Researcher: The target is the phosphocarrier protein HPr from Clostridia: MTETINVANIDKVHKNPIAELVQTACQFESHIDISSEGKNINAKSLMGIMAFGLRDGMSVTISAEGNDADKAVETIKKFLIGE

The starting nanobody, numbered sequentially along its chain, is: QVQLVESGGGLVQPGGSLRLSCAASRSDAGLSFVGWYRQAPGKERESVASHLLPGQLFYADSVKGRFTISRDNAKNTVYLQMNSLKPEDTAVYYCTTIGEDGSTRSWGQGTQVTVSS

Here is the predicted structure of the unmutated complex.
């Protein structure tokens, strides 16, 4: 399951977006990657997300594989677009 | 890979309390995420509570205000304090961890919690 989105309102909606994103990703059994600008990182890695440099307007591709992949991608998408 | 052993389950009446423990086999600091899941017969496994960082906790809506997750890094042990238990809390409770690289998830064998009058 794969979707591409533009990051929006990341700091406006979330108090600690890096930590909250990782916590959210860790709820899912599926493997979750996010990629942008030639970087691909495991969404469950705190250090990876810290280094990723999330910012509004950034084009990010979310991919997941596993039994809950569809729900994982939808949830991470909503997080990253500020919903 | 980390081995996880849960304990503290049992039979309790509605309104009662239980404290679950999850002991990890290794003392290293490679565990980034620790959490508790549960699975009732015929239902999907669901996340109950988890701990990523101090101040970064998750609780399912169905357990907020009743359950508390805590972590003792010196003992490599994660606890789940369950208060005001209800029959719908009946399930096998599993401890889980994810390493700092986000890639290795480990599960315990589970401990049965039964809430019945």

Modeller: All the structures and outcomes here are computed predictions, untested by experiment.

Researcher: How does the binder's R105Y variant stack up against the starting design, our reference?

Modeller: Behind it in predicted binding, so R105 stays. This CDR3 arginine hydrogen-bonds to the backbone of target C26, despite lying near the target's positively charged K44. Tyrosine would remove that repulsion, but the variant cannot be placed reliably. The hydrogen bond may be worth more than the repulsion costs.

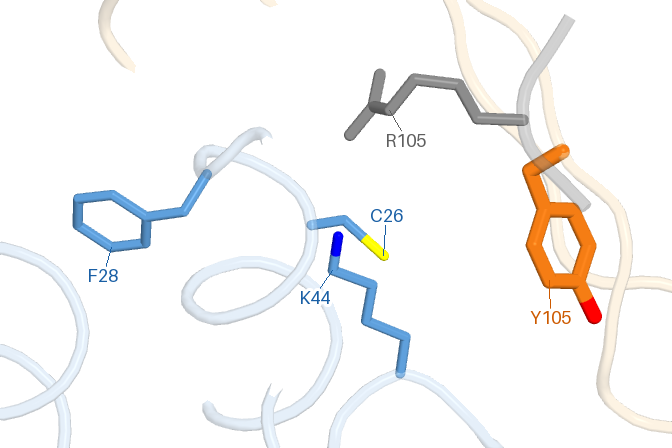
R105Y near target C26, F28 and K44, with the old side chain gray, the new one orange and target residues blue. The close-ups each come from a single predicted structure, whose polar contacts are dashed; the discussion ignores those that don't recur across predictions.

Researcher: What does I98F do to affinity for the target?

Modeller: It lowers predicted affinity and is dropped. I98 in CDR3 rests against target C26, whereas phenylalanine yields no dependable binding arrangement. The ring may be too bulky for that space.

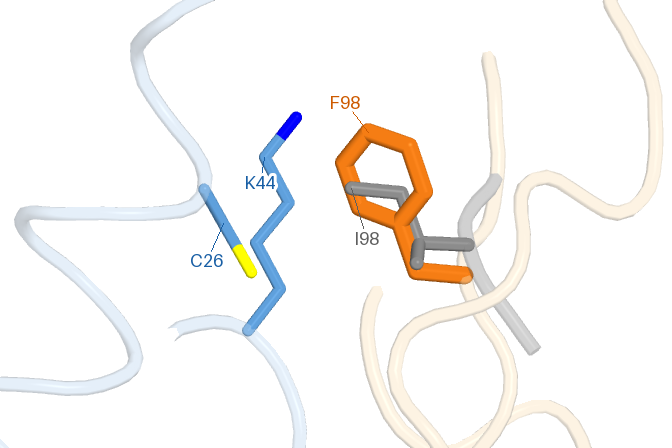
I98F beside target C26 and K44.

Researcher: Would Q56A be a step backward?

Modeller: No, the prediction is more like standing still, and the reference is unchanged. Q56 in CDR2 lies against target A19, E20 and Q23. Alanine only grazes A19 and Q23, while binder F33 gains contact with Q23. The long polar side chain seems dispensable.

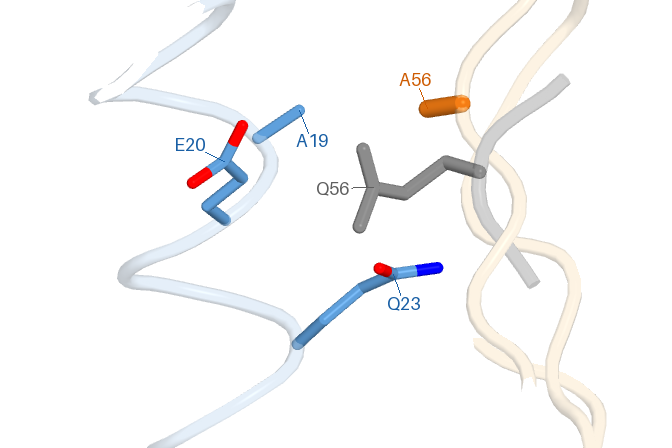
Q56A with target A19, E20 and Q23.

Researcher: Does P54L weaken binding?

Modeller: No, it strengthens predicted binding and becomes the reference. P54 in CDR2 has no lasting target contact, but leucine reaches the target's helical L46 and M50. Covering those hydrophobic side chains plausibly helps, though other contacts shift too. Binder S32 gains hydrogen bonds to the backbone of target K44 and L46, and binder R45 forms a salt bridge with target E29. Meanwhile, binder Y37 loses its bond to the target's Q27 backbone, and target Q23 loses contact with binder L52 and the S50 backbone.

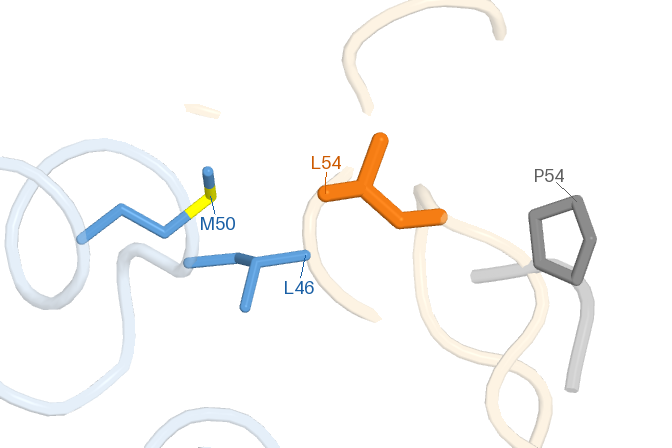
P54L with target L46 and M50, the old binder superimposed on the new pose.

Researcher: Choose one label for L53F: beneficial, detrimental or neutral.

Modeller: Detrimental in the prediction, so leucine stays. Either side chain at this CDR2 position meets target M47, so the contacts do not explain the decline.

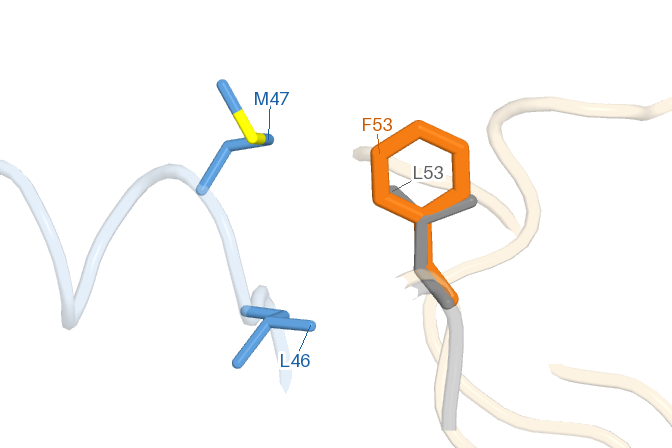
L53F near target L46 and M47.

Researcher: How does S32H compare with the reference?

Modeller: It falls behind on modelled binding and is set aside. Serine in CDR1 bonds to the backbone of target K44 and L46; histidine keeps only the K44 bond. Binder L52 and L53 also lose their respective contacts with target L46 and M47, while contacts around target Q23 and Q27 rearrange. A ring probably fits this close approach to the backbone less well than a small hydroxyl.

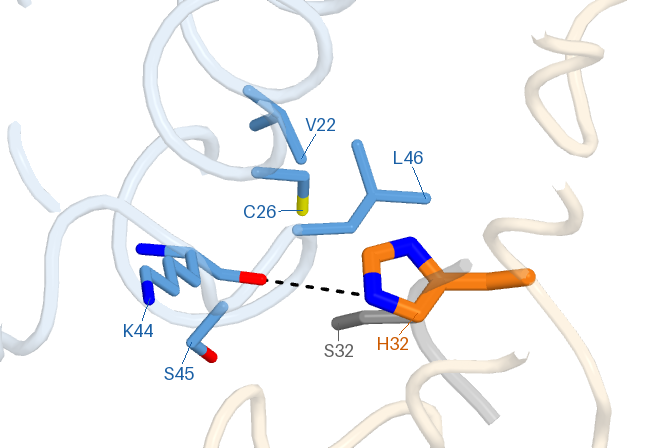
S32H among target V22, C26, K44, S45 and L46.

Researcher: And what does S32T do to affinity?

Modeller: It lowers computed affinity, so S32 remains. Threonine leans on target L46 without making serine's backbone bonds. The binder's R45 salt bridge disappears, as does the packing of L53 against target M47 and I98 against target K44. The added methyl may keep the hydroxyl from lining up.

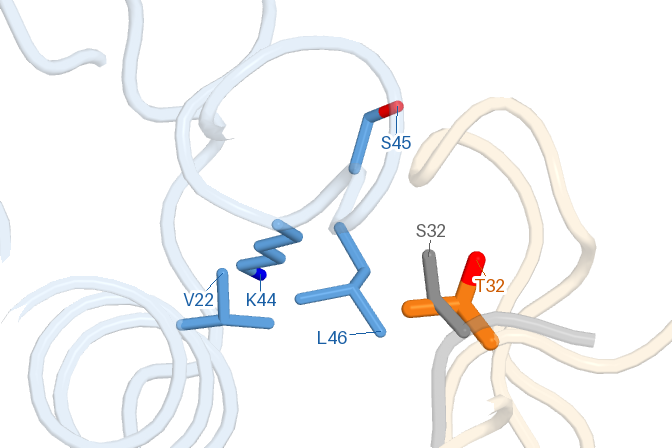
S32T with target V22, K44, S45 and L46.

Researcher: Would G102V set the binder back?

Modeller: No, predicted binding holds about steady, and the reference keeps glycine. The backbone of G102 in CDR3 hydrogen-bonds to N42 on a target strand. Valine only brushes N42, and binder E100 loses its backbone bond to target S45. The contacts leave unclear why these losses cost so little.

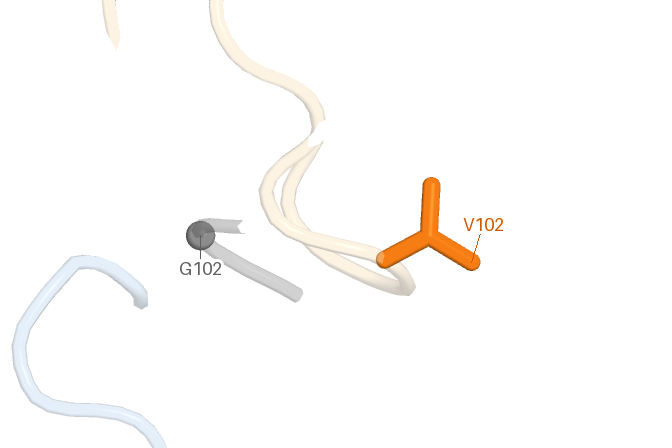
G102V with the old binder overlaid on the new pose and no target residue near enough to draw.

Researcher: Do F58T and D101H together weaken binding?

Modeller: Yes, predicted binding drops sharply, and neither is kept. F58 in CDR2 covers A19, E20 and Q23 on a target helix, while D101 in CDR3 just skims target N42 and S45. The variant has no trustworthy placement. Losing the aromatic surface is a plausible cause, but this round cannot separate the substitutions.

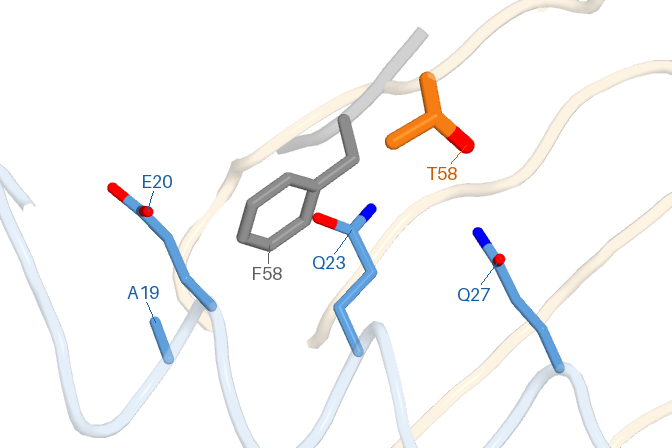
F58T near target A19, E20, Q23 and Q27.

Researcher: Is D28I beneficial, detrimental or neutral?

Modeller: Strongly beneficial in the prediction, and it joins P54L in the reference. Neither aspartate nor isoleucine at this CDR1 position keeps contact with the target, and the salt bridge from binder R45 to target E29 is lost. The contacts do not explain the gain; an effect on loop shape is only a possibility.

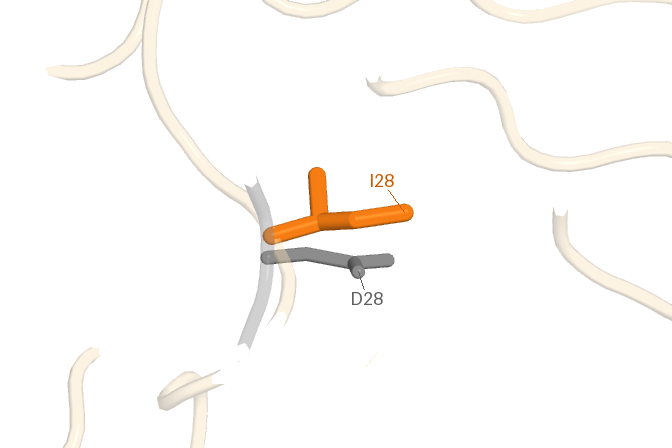
D28I, with no target residue close enough to show.

Researcher: How does L54V with S103L stack up against that reference?

Modeller: Far behind on predicted binding, so both are discarded. Binder L54 sits against target L46 and M50, and S103 in CDR3 hardly reaches target N42. The variant's position on the target is uncertain. Valine may be too short for the hydrophobic patch, though S103L could also be responsible.

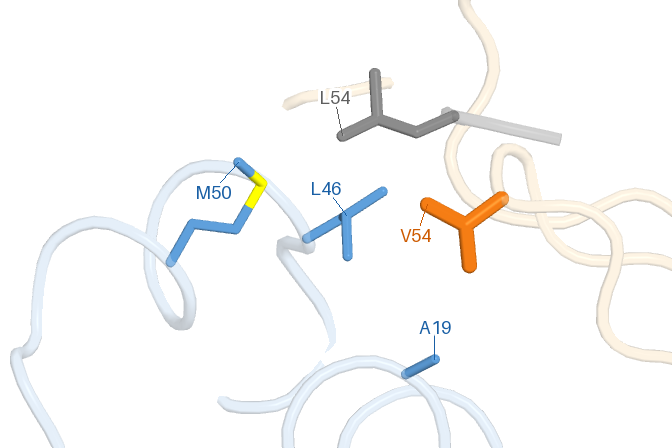
L54V near target A19, L46 and M50.

Researcher: What does F58L alone do to affinity?

Modeller: It greatly lowers expected affinity, so F58 stays. Leucine touches target Q27 instead of spanning A19, E20 and Q23. The binder's framework residues Y37 and S47 lose their hydrogen bonds to Q27, and its L52 leaves target L46. Hydrophobicity alone seems insufficient here: the broad, flat ring may seat the binder along the helix.

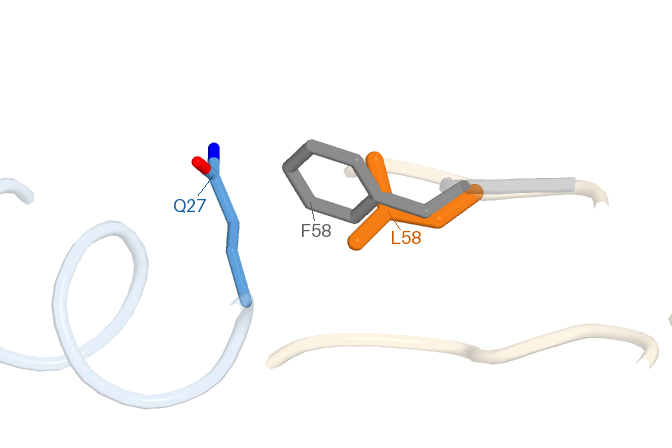
F58L beside target Q27, the old binder superimposed on the new pose.

Researcher: Would F33Y with Q56A be a step backward?

Modeller: No, a predicted step forward, and both enter the reference. Tyrosine in CDR1 preserves phenylalanine's contact with target C26 and adds a hydrogen bond to target Q27. Alanine loosens the contact with target A19, while binder L52 regains target Q23. Since Q56A alone is neutral in an earlier background, the new hydroxyl is the likelier contributor, although F33Y is not isolated.

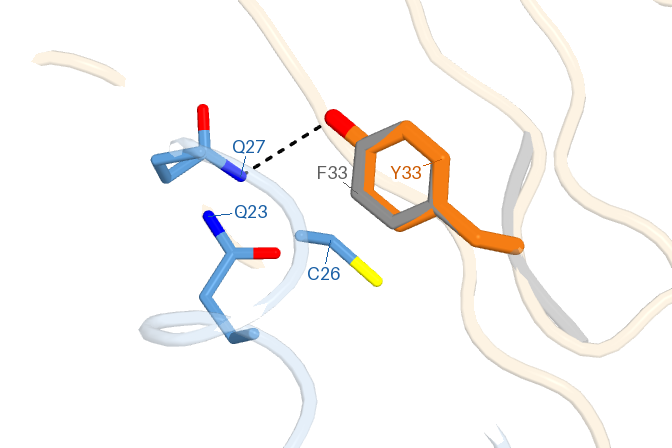
F33Y with target Q23, C26 and Q27.

Researcher: Does S32N weaken binding?

Modeller: Yes, severely in the prediction, so serine is retained. Asparagine keeps the backbone bonds to target K44 and L46 and adds contact with S45, while the backbone of binder D101 bonds to target N42. However, binder L52, L53 and I98 lose their packing against target Q23, L46 and K44, respectively. As with histidine and threonine, accommodating something larger than serine appears to disturb the neighbours.

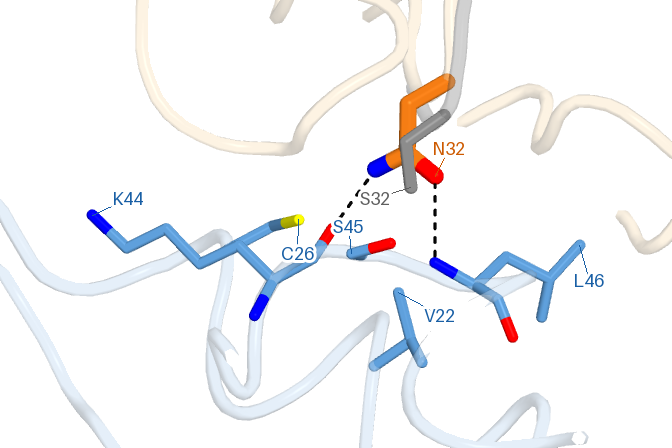
S32N among target V22, C26, K44, S45 and L46.

Researcher: Which label fits Y33F with G102L: beneficial, detrimental or neutral?

Modeller: Strongly detrimental to modelled binding, and the reference stands. Phenylalanine still meets target C26 but cannot hydrogen-bond to Q27. Leucine trades glycine's backbone bond to target N42 for packing against N42, K44 and S45. Binder S32 also loses its bonds to the target backbone, and binder L53 leaves target L46. The added packing apparently cannot replace what is lost, but neither substitution can be blamed alone.

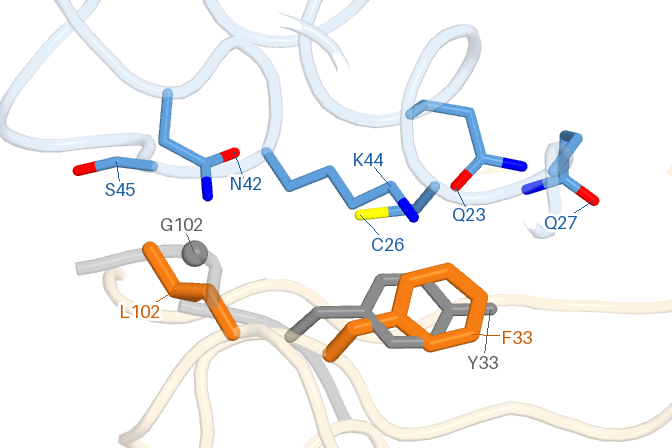
G102L and Y33F with target Q23, C26, Q27, N42, K44 and S45.

Researcher: Where does Y33R with S50H stand against the reference?

Modeller: Far behind in predicted binding, so neither carries forward. Binder Y33 engages target C26 and Q27, and S50 in CDR2 hydrogen-bonds to target Q23. No reliable complex emerges with the replacements. New charge, extra bulk or both may disrupt the fit against this helix.

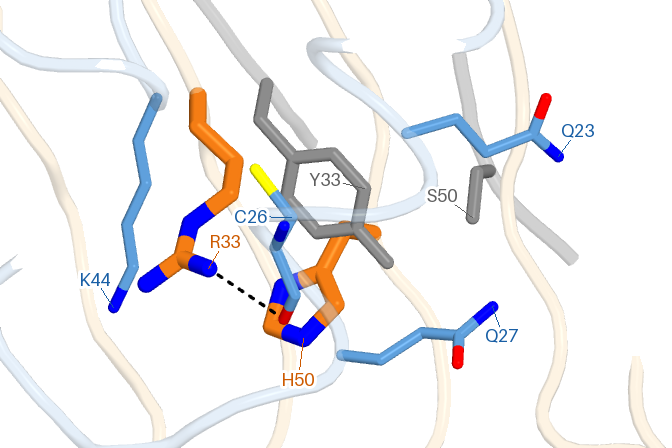
Y33R and S50H near target Q23, C26, Q27 and K44.

Researcher: What happens to affinity with I98N?

Modeller: Computed affinity falls steeply, and I98 stays. Isoleucine nestles against target C26 and K44, whereas asparagine scarcely reaches them, and binder L52 loses target Q23. Taken with I98F, this suggests a site that needs a nonpolar side chain of moderate size.

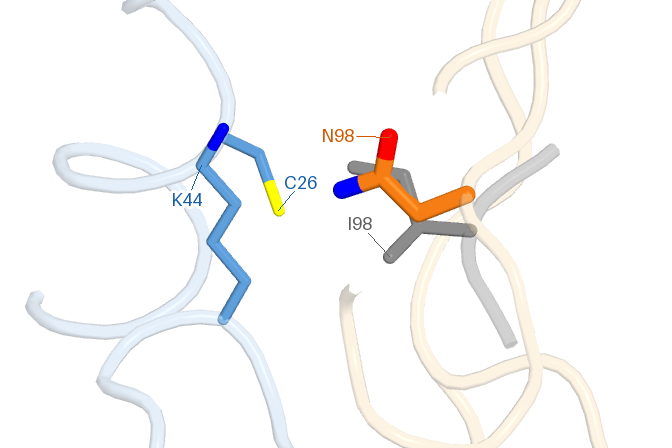
I98N beside target C26 and K44.

Researcher: Would G99S be a step backward?

Modeller: No, predicted binding improves, and this becomes the reference. Neither glycine nor serine at this CDR3 position makes a persistent target contact, so the contacts offer no explanation. Serine might restrict the loop's flexibility, but that is conjecture.

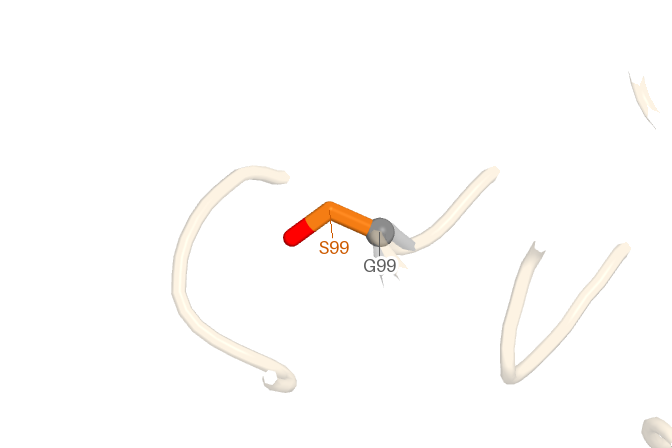
G99S, with no target residue near enough to draw.

Researcher: Which design ranks highest overall?

Modeller: The one carrying D28I, F33Y, P54L, Q56A and G99S, predicted to bind far better than the start: QVQLVESGGGLVQPGGSLRLSCAASRSIAGLSYVGWYRQAPGKERESVASHLLLGALFYADSVKGRFTISRDNAKNTVYLQMNSLKPEDTAVYYCTTISEDGSTRSWGQGTQVTVSS

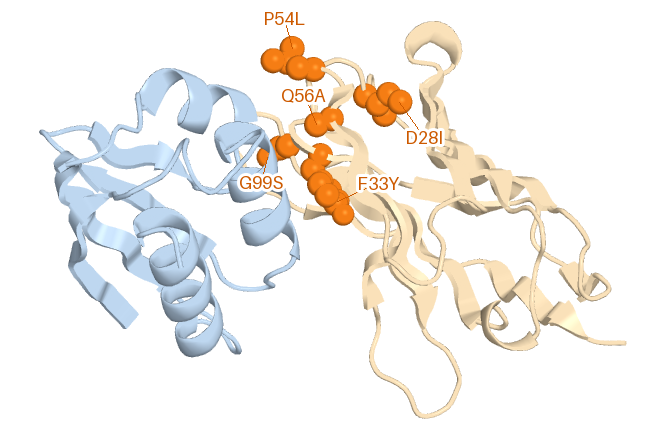
The whole final complex, with the target pale blue, the binder pale orange and side chains that differ from the start as orange spheres.

Researcher: What does this target want from a binder?

Modeller: The predictions favor hydrophobic cover for its helices. In the confidently modelled final interface, binder L52 meets target A19, V22 and Q23, binder L53 and L54 cover target L46, M47 and M50, and the binder's aromatic F58 spans target A19, E20 and Q23. Isoleucine at binder position 98 suits target C26 and K44. Tyrosine at 33 also rests on C26, though its bond to target Q27 is not evident in the final complex.

Around that packing, they favor well-placed hydrogen bonds: binder Y37 and S47 to target Q27, S50 to target Q23, R105 to the target's C26 backbone, and a small serine at 32 to the target's K44 and L46 backbone. The binder's E100 and G102 backbones reach target S45 and N42. Isoleucine at binder position 28 and serine at 99 are favored without steady contact, while 56 tolerates alanine.

On the binder, the predictions argue against enlarging S32, putting phenylalanine at 53 or 98, making 98 polar, exchanging R105 for tyrosine, or giving up the ring at 58.